# Tuning a nanobody against a Cryptosporangium Wbl-type protein

The target is a 4Fe-4S Wbl-type domain-containing protein from Cryptosporangium, possibly just one domain of it.

Target sequence: MTYSGYSRKQPPPIDPPPQARVRTYWRGCVQLWQAHQPDANGRCAACGRQGACPTLTAVDALLADALGKATD

Starting nanobody (VHH): EVQLVESGGGVVQPGGSLRLSCVASRISFSHSAMAWYRQTPGNQRDWLATILHDGTTFYADSVKGRFTVSRDNAKNTVYLQMNSLRPEDTALYYCRDVVRGYWGQGTLVTVSS

Predicted complex (target, then binder):
Amino acid sequence: MTYSGYSRKQPPPIDPPPQARVRTYWRGCVQLWQAHQPDANGRCAACGRQGACPTLTAVDALLADALGKATD
Amino acid sequence: EVQLVESGGGVVQPGGSLRLSCVASRISFSHSAMAWYRQTPGNQRDWLATILHDGTTFYADSVKGRFTVSRDNAKNTVYLQMNSLRPEDTALYYCRDVVRGYWGQGTLVTVSS
């Protein structure tokens, strides 16, 4: 499960969608989201960490916040 | 339970500076993404800045160049250095663990006009 709902099959757009409440960090987060996708063995392509990558988790949460998705 | 405790708020003149601190208890910073927000009465919390575990930072346009977020993982602390303060920066300032969804209690910053 992801906080944002984005996935490899439905990746975040590089530019923030019209519904995004916070647009300033969107492009940077998408770039990190793309760079930290796991490979076929579950390793992060950028940092080499096996399993959940903290950077990917963090930017996914930031994308959700930008869309105004409730976490509370 | 998990606590985030902000401090460093106060009253300052326009053009002045403050440094806010946020200390985390009972959580590891190794996976954290920490953010600062502020809120005025009757409004939603506004995002200001975020710092990732590796030091990567993002800033809202309204504070870019004036505010700097930093972290000290050994102290489980994140900071917000606020420079060139304006009356419209008057607000209750919150830190947040973005991944876990926790909020601090807030620290009040008043910029007198």

The site is a largely nonpolar helical surface, including target Y25, C29, P54, A58 and L62, with acidic D65 and loop residues such as Y3 and T71 nearby. The nanobody meets it with all three CDR loops and framework residues Y37 and W47. Numbering is sequential along each chain and follows no antibody scheme.

Every structure and outcome here is computed, and none is measured. Each trial applies its swaps to the baseline, the best design so far.

## Trial 1: F58I

Binder F58, in CDR2, rests against target Y25 and C29. Replacing it with isoleucine is predicted to be harmful, and the complex has no reliable pose. Isoleucine is also hydrophobic, so the missing ingredient may be the broad, flat ring. The baseline stands.

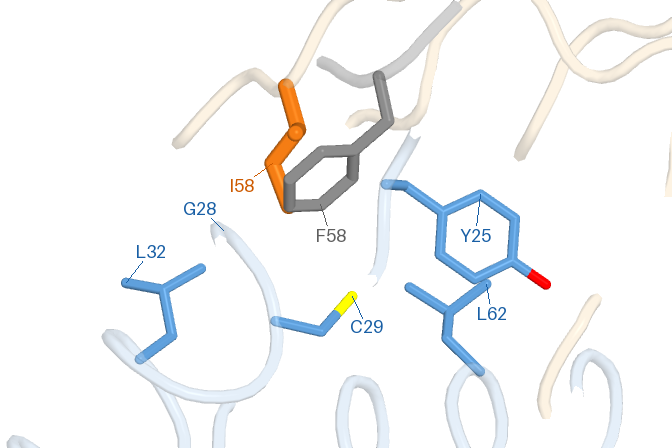
F58I near target Y25, G28, C29, L32 and L62, with the old side chain gray, the new one orange and target residues blue. In every panel, a dashed line is a polar contact in that particular model; the text goes by what most predictions agree on, which may be fewer bonds.

## Trial 2: Y59I and G101N

Binder Y59 in CDR2 grazes target T24, while G101 in CDR3 has no lasting contact. The pair comes out far ahead in the prediction, and both swaps enter the baseline.

I59 still only grazes target T24, and N101 brushes target T71. Such light contacts do not explain the gain, and neither swap can be credited alone.

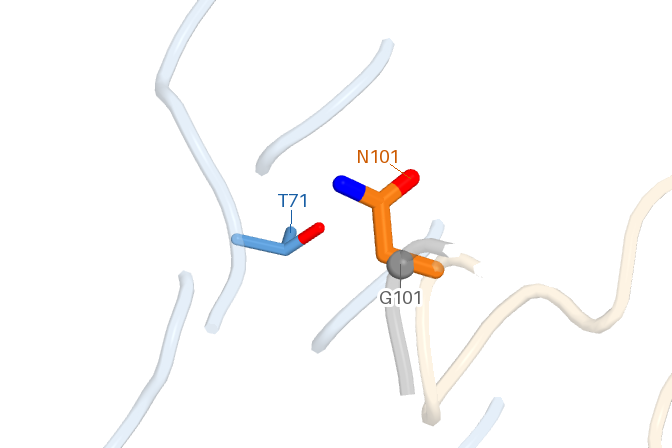
G101N beside target T71.

## Trial 3: L52V, F58Q and I59Y

All three swaps lie in CDR2. Binder L52 lightly touches target L32, A58, V59 and L62; F58 covers target Y25, G28, C29 and L62; and I59 grazes target T24.

The set is predicted to be strongly deleterious, with no dependable pose. Putting polar glutamine on a nonpolar patch is a plausible cause, though the smaller valine and the restored tyrosine may contribute.

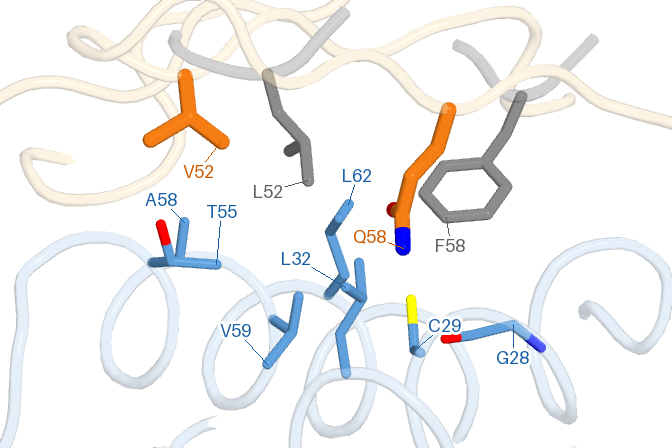
F58Q and L52V near target G28, C29, L32, V59 and L62.

## Trial 4: V98D and N101S

In CDR3, binder V98 leans on target L62 and N101 brushes target T71. This variant comes out behind in the prediction.

The nanobody adopts a different pose, with D98 against target L32 and hydrogen-bonded to target H36, while S101 has no stable partner. A carboxylate is costly to bury beside leucine, which may explain the move.

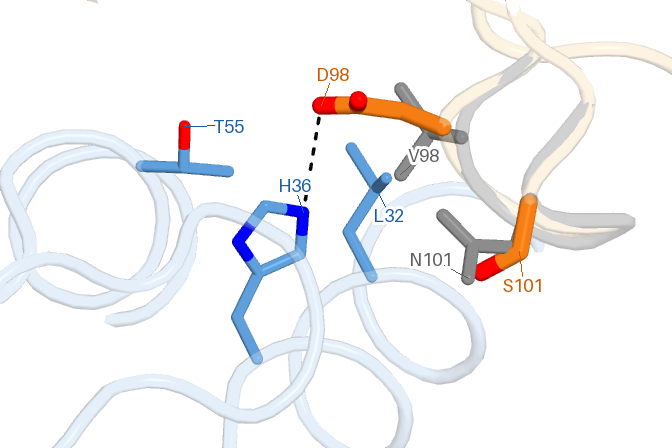
V98D and N101S with target L32, H36 and T55, the old binder laid onto the new pose.

## Trial 5: F58Y

This swap adds a hydroxyl to the binder ring that covers target Y25, G28, C29 and L62. It is predicted to be harmful.

Y58 keeps target Y25 and C29 but no longer packs against G28 or L62. Elsewhere, binder Y37 gains a hydrogen bond to target D65, and binder V99 loses its packing with target T57. The polar tip probably seats the ring less well.

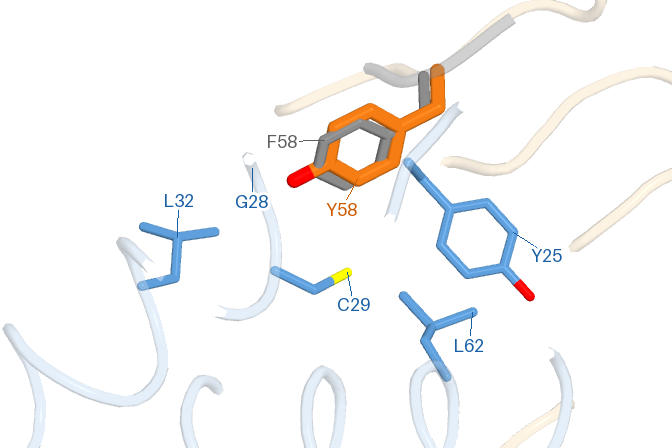
F58Y among target Y25, G28, C29, L32 and L62.

## Trial 6: H31M, D54I and N101G

Binder H31 in CDR1 lies against target P54, D54 in CDR2 has no consistent partner, and N101 brushes target T71. Together the swaps are predicted to be beneficial. The baseline now carries M31, I54 and I59, with the original glycine back at 101.

M31 keeps the contact with target P54, and I54 lightly touches target L32 and T55. G101 has no regular contact, and binder V99 loses its side-on packing with target Y3. Trading polar side chains for nonpolar ones may suit this edge of the site, but the contributions cannot be separated.

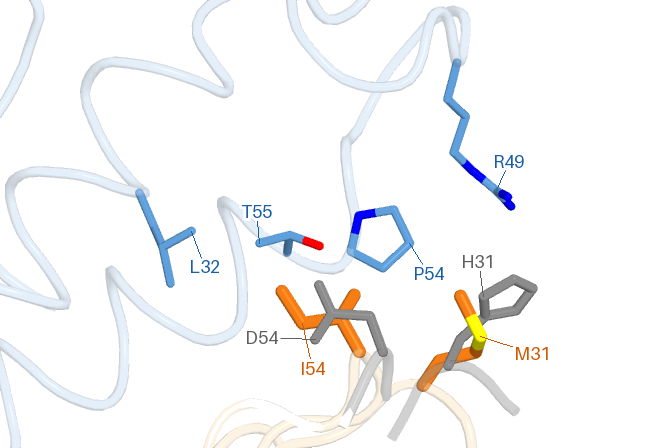
H31M and D54I near target L32, R49, P54 and T55.

## Trial 7: L52D and F58L

Binder L52 skims target L32, V59 and L62, and F58 lies on target Y25, G28 and C29. The pair falls far behind in the prediction and yields no trustworthy pose. Either a charge among aliphatic residues or the loss of the ring could be responsible.

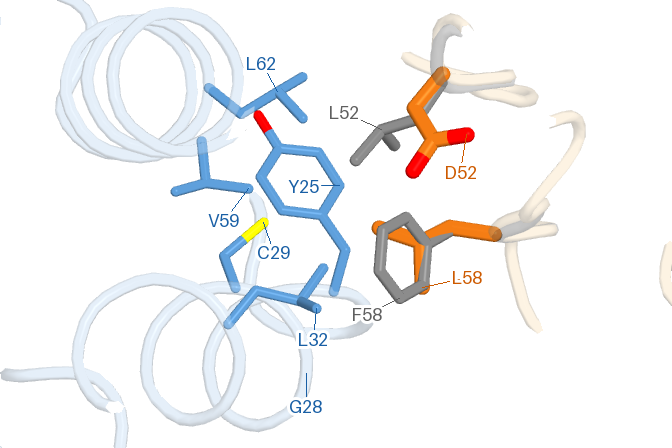
F58L and L52D near target Y25, C29, L32, V59 and L62, the variant laid onto the earlier design's pose.

## Trial 8: I59H and R96M

Binder I59 grazes target T24. R96, in CDR3, forms a salt bridge with target D65 and rests against target T71. The swaps are predicted to be very harmful.

The pose shifts, neither new residue holds a contact, and binder H53 loses its hydrogen bond to target T55. Methionine is long like arginine but uncharged, so the lost salt bridge is the likelier cause, although H59 is not cleared.

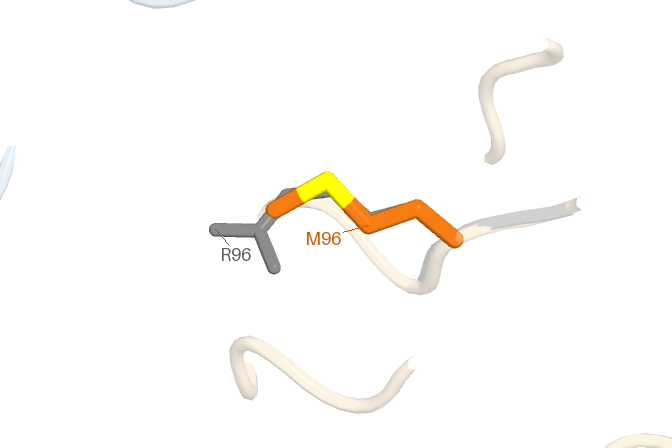
R96M, the old binder laid onto the new pose, with no target residue near enough to draw.

## Trial 9: H53L and V98T

Binder H53 in CDR2 nestles against target P54 and T55, hydrogen-bonding to the latter, while V98 contacts target A61 and L62. The prediction puts this variant behind the baseline.

T98, close to valine in shape, keeps both contacts, and binder A33 gains one with target A58. L53 makes no lasting contact. That points toward the loss of histidine, whose ring can both pack and hydrogen-bond, though threonine's polarity may also cost something.

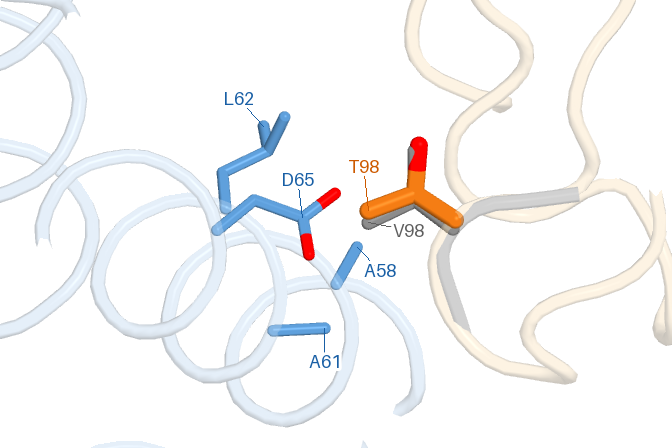
V98T beside target A58, A61, L62 and D65.

## Trial 10: V98L and V99H

Binder V98 sits on target A61 and L62. Its CDR3 neighbor V99 meets target A58 and makes a backbone hydrogen bond to target Y3.

The result is predicted to be strongly deleterious, and no convincing pose emerges. Both replacements are larger than valine and may hold the loop away from the helix.

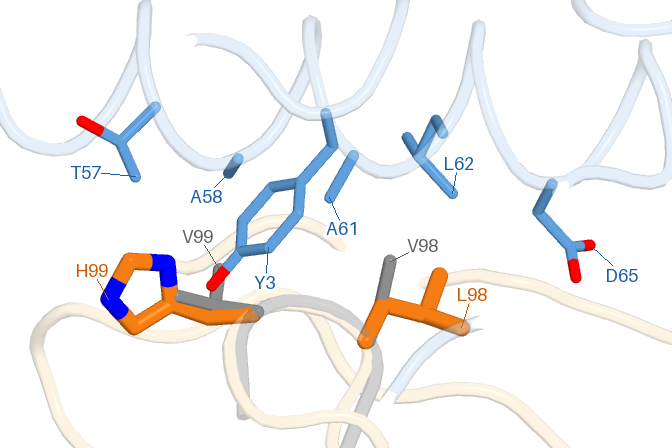
V99H and V98L near target Y3, A58, A61 and L62.

## Trial 11: V99F

Here only binder V99 changes, beside target A58 and Y3. Phenylalanine comes out far behind in the prediction, without a reliable pose.

A backbone hydrogen bond needs no particular side chain, but it does need close approach. The ring is probably too bulky to allow that.

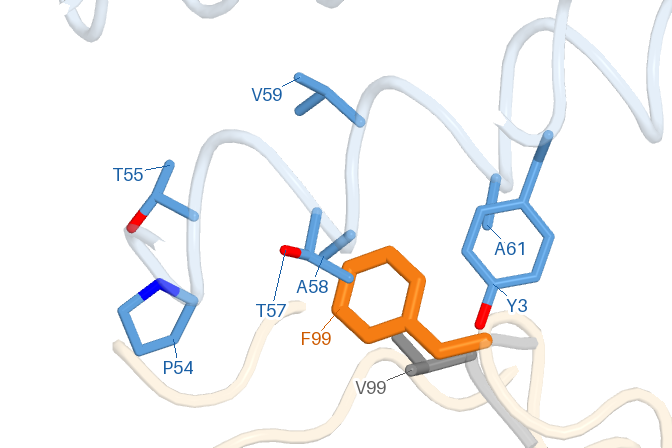
V99F near target Y3, T57, A58 and A61, the variant laid onto the earlier design's pose.

## Trial 12: I54V, I59A and V98F

Binder I54 lightly touches target L32 and T55, I59 grazes target T24, and V98 lies on target A61 and L62. Shrinking the first two and enlarging the third is predicted to be very harmful, leaving the pose uncertain. Crowding at 98 is one possible cause, but trimming CDR2 could matter too.

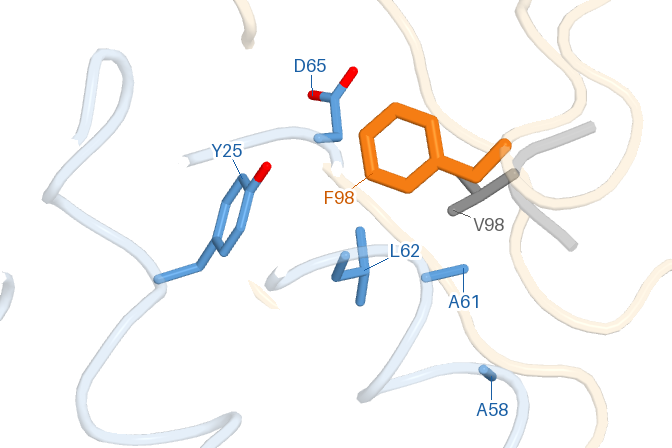
V98F near target Y25, A58, A61, L62 and D65.

## Trial 13: I54L and V98I

These swaps are conservative: binder I54, near target L32 and T55, becomes its isomer, and V98, on target A61 and L62, gains one carbon. The pair is predicted to be strongly deleterious, with no settled pose. Shape evidently matters at one position or both, but this trial cannot say which.

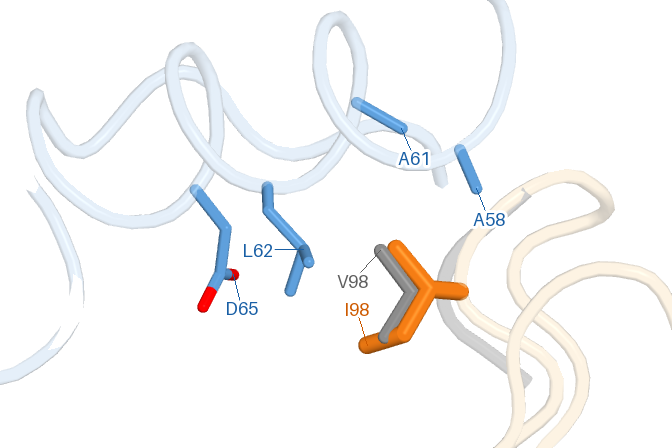
V98I beside target A58, A61, L62 and D65.

## Trial 14: I54L

The swap at binder I54, which skims target L32 and T55, is now made alone. It lands far behind the baseline in the prediction.

L54 still brushes target T55 but no longer reaches target L32. That small change hardly explains so large a drop; isoleucine's branching near the backbone may help shape CDR2. Because I54L is so costly alone, trial 13 says little about V98I.

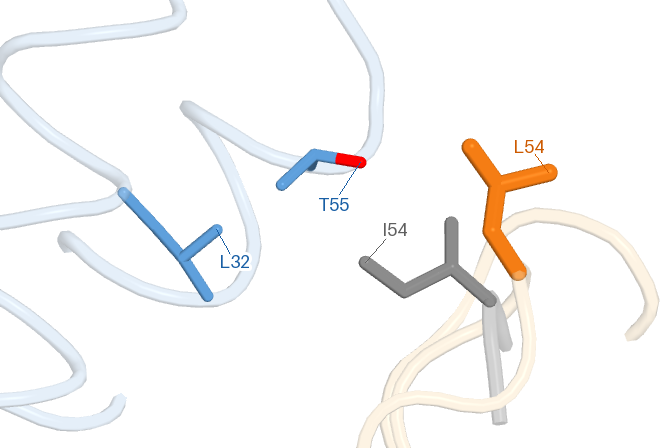
I54L near target L32 and T55.

## Trial 15: A33G, R96E and V99H

Binder A33 in CDR1 contacts target L62, R96 pairs with target D65 and touches T71, and V99 meets target Y3 and A58. The combination is predicted to be very harmful, and no credible pose is found.

Each swap has a possible cost: glycine removes a packing methyl, glutamate should repel target D65, and histidine adds bulk.

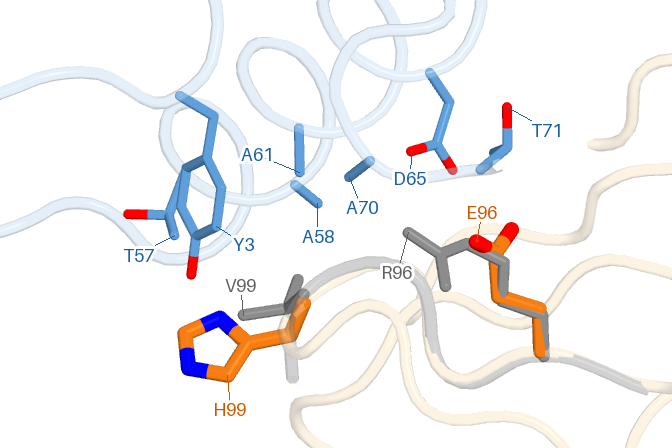
V99H and R96E near target Y3, A58, D65 and T71, the variant laid onto the earlier design's pose.

## Trial 16: H53N and I59H

Binder H53 touches target P54 and both packs against and hydrogen-bonds to target T55; I59 grazes target T24. This pair comes out far behind in the prediction.

N53 keeps the hydrogen bond but loses the packing, and H59 still grazes target T24. New contacts from binder L52 to target V59, binder I54 to target T55 and binder W103 to target D72 do not compensate. The hydrogen bond alone may be insufficient at 53, although H59, also present in trial 8, could share the blame.

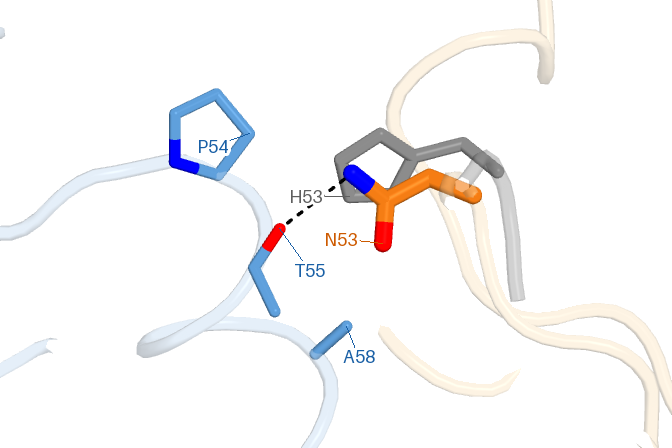
H53N near target P54, T55 and A58.

## Trial 17: A33F and V99I

Binder A33 lies against target L62, and V99 against target A58, with its backbone bonded to target Y3. Enlarging both is predicted to be strongly deleterious, and the pose is unreliable. Alanine to phenylalanine is the bigger jump and may clash with the helix, but neither swap is isolated.

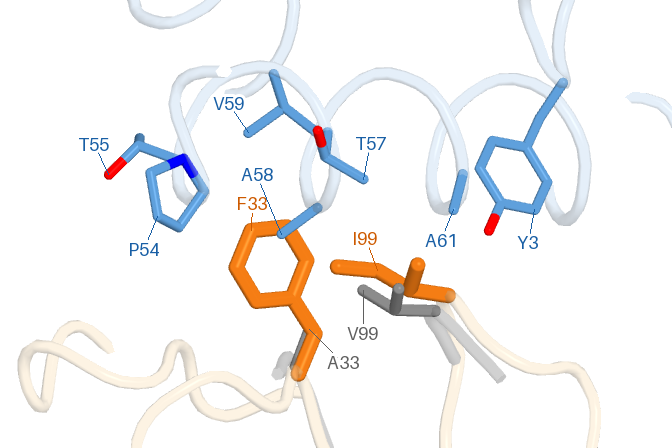
V99I and A33F near target Y3, T57, A58 and A61, the variant laid onto the earlier design's pose.

## Trial 18: F58H and R96V

Binder F58 covers target Y25, G28 and C29, while R96 engages target D65 and T71. The prediction places this variant far behind, with no dependable pose. Histidine offers a smaller, more polar ring, and valine cannot form the salt bridge, so both swaps may hurt.

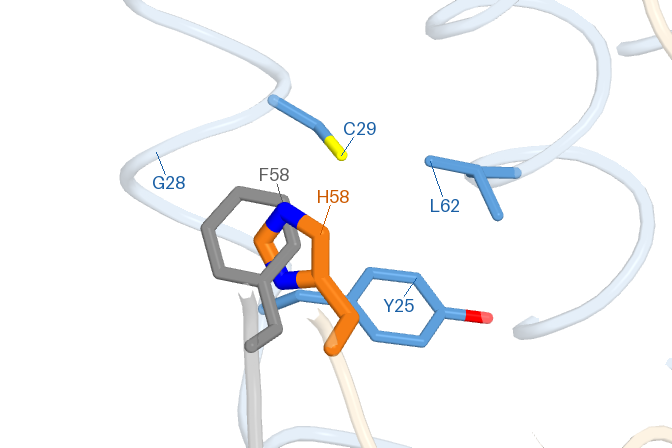
F58H near target Y25, G28, C29 and L62.

## Trial 19: F58W

Binder F58, on target Y25, G28 and C29, becomes tryptophan. The swap is predicted to be helpful and joins the baseline.

W58 contacts the same residues. Target G28 has no side chain, so the wider indole may cover the flat patch there more fully. This reading fits the poorer results with aliphatic, smaller or more polar replacements.

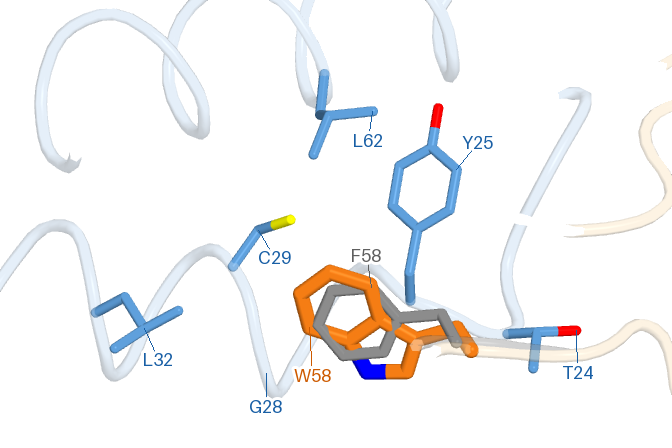
F58W among target T24, Y25, G28, C29, L32 and L62.

## The resulting design

The best design is that of trial 19, carrying H31M, D54I, F58W and Y59I. It comes out far ahead of the start in the prediction, and its interface is modelled with confidence.

Final sequence: EVQLVESGGGVVQPGGSLRLSCVASRISFSMSAMAWYRQTPGNQRDWLATILHIGTTWIADSVKGRFTVSRDNAKNTVYLQMNSLRPEDTALYYCRDVVRGYWGQGTLVTVSS

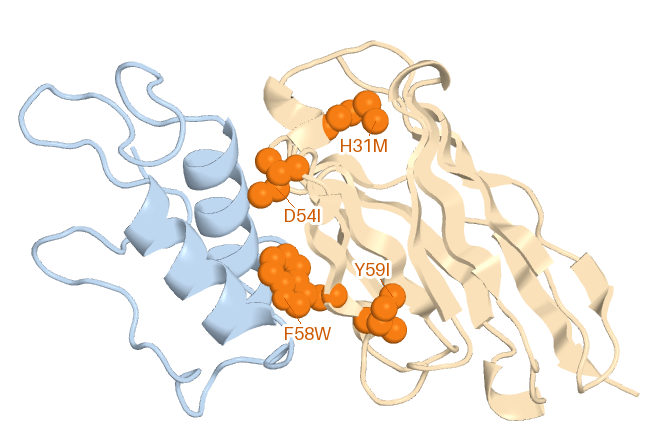
The whole complex, with the target pale blue, the binder pale orange and side chains that differ from the start as orange spheres.

## What this target wants

The predictions favor a large, mostly nonpolar aromatic at binder position 58, over target Y25, G28 and C29. Tryptophan does best and phenylalanine next, while tyrosine and isoleucine each fall short of phenylalanine.

Along the helix bearing target A58, A61 and L62, they favor compact nonpolar residues: binder A33, V98 and V99, with T50 alongside. The polar anchors are binder R96 to target D65, binder H53 to target T55, and the backbone of binder V99 to target Y3. Every variant replacing A33, H53, R96 or V98 fares worse, though always in combination with other swaps.

At binder 54, isoleucine is strongly preferred to leucine and ends up packed against target L32. Binder M31 and I59 arrive in favorable combinations, but their own value is unresolved. Around the rim, binder F29 rests on target P54, binder W47 on target V22, T24 and Y25, and binder W103 on target T71.

The predictions argue against adding bulk at binder 99 and, less directly, at 33 and 98. They also discourage acidic residues on the nonpolar face and removal of the positive charge opposite target D65.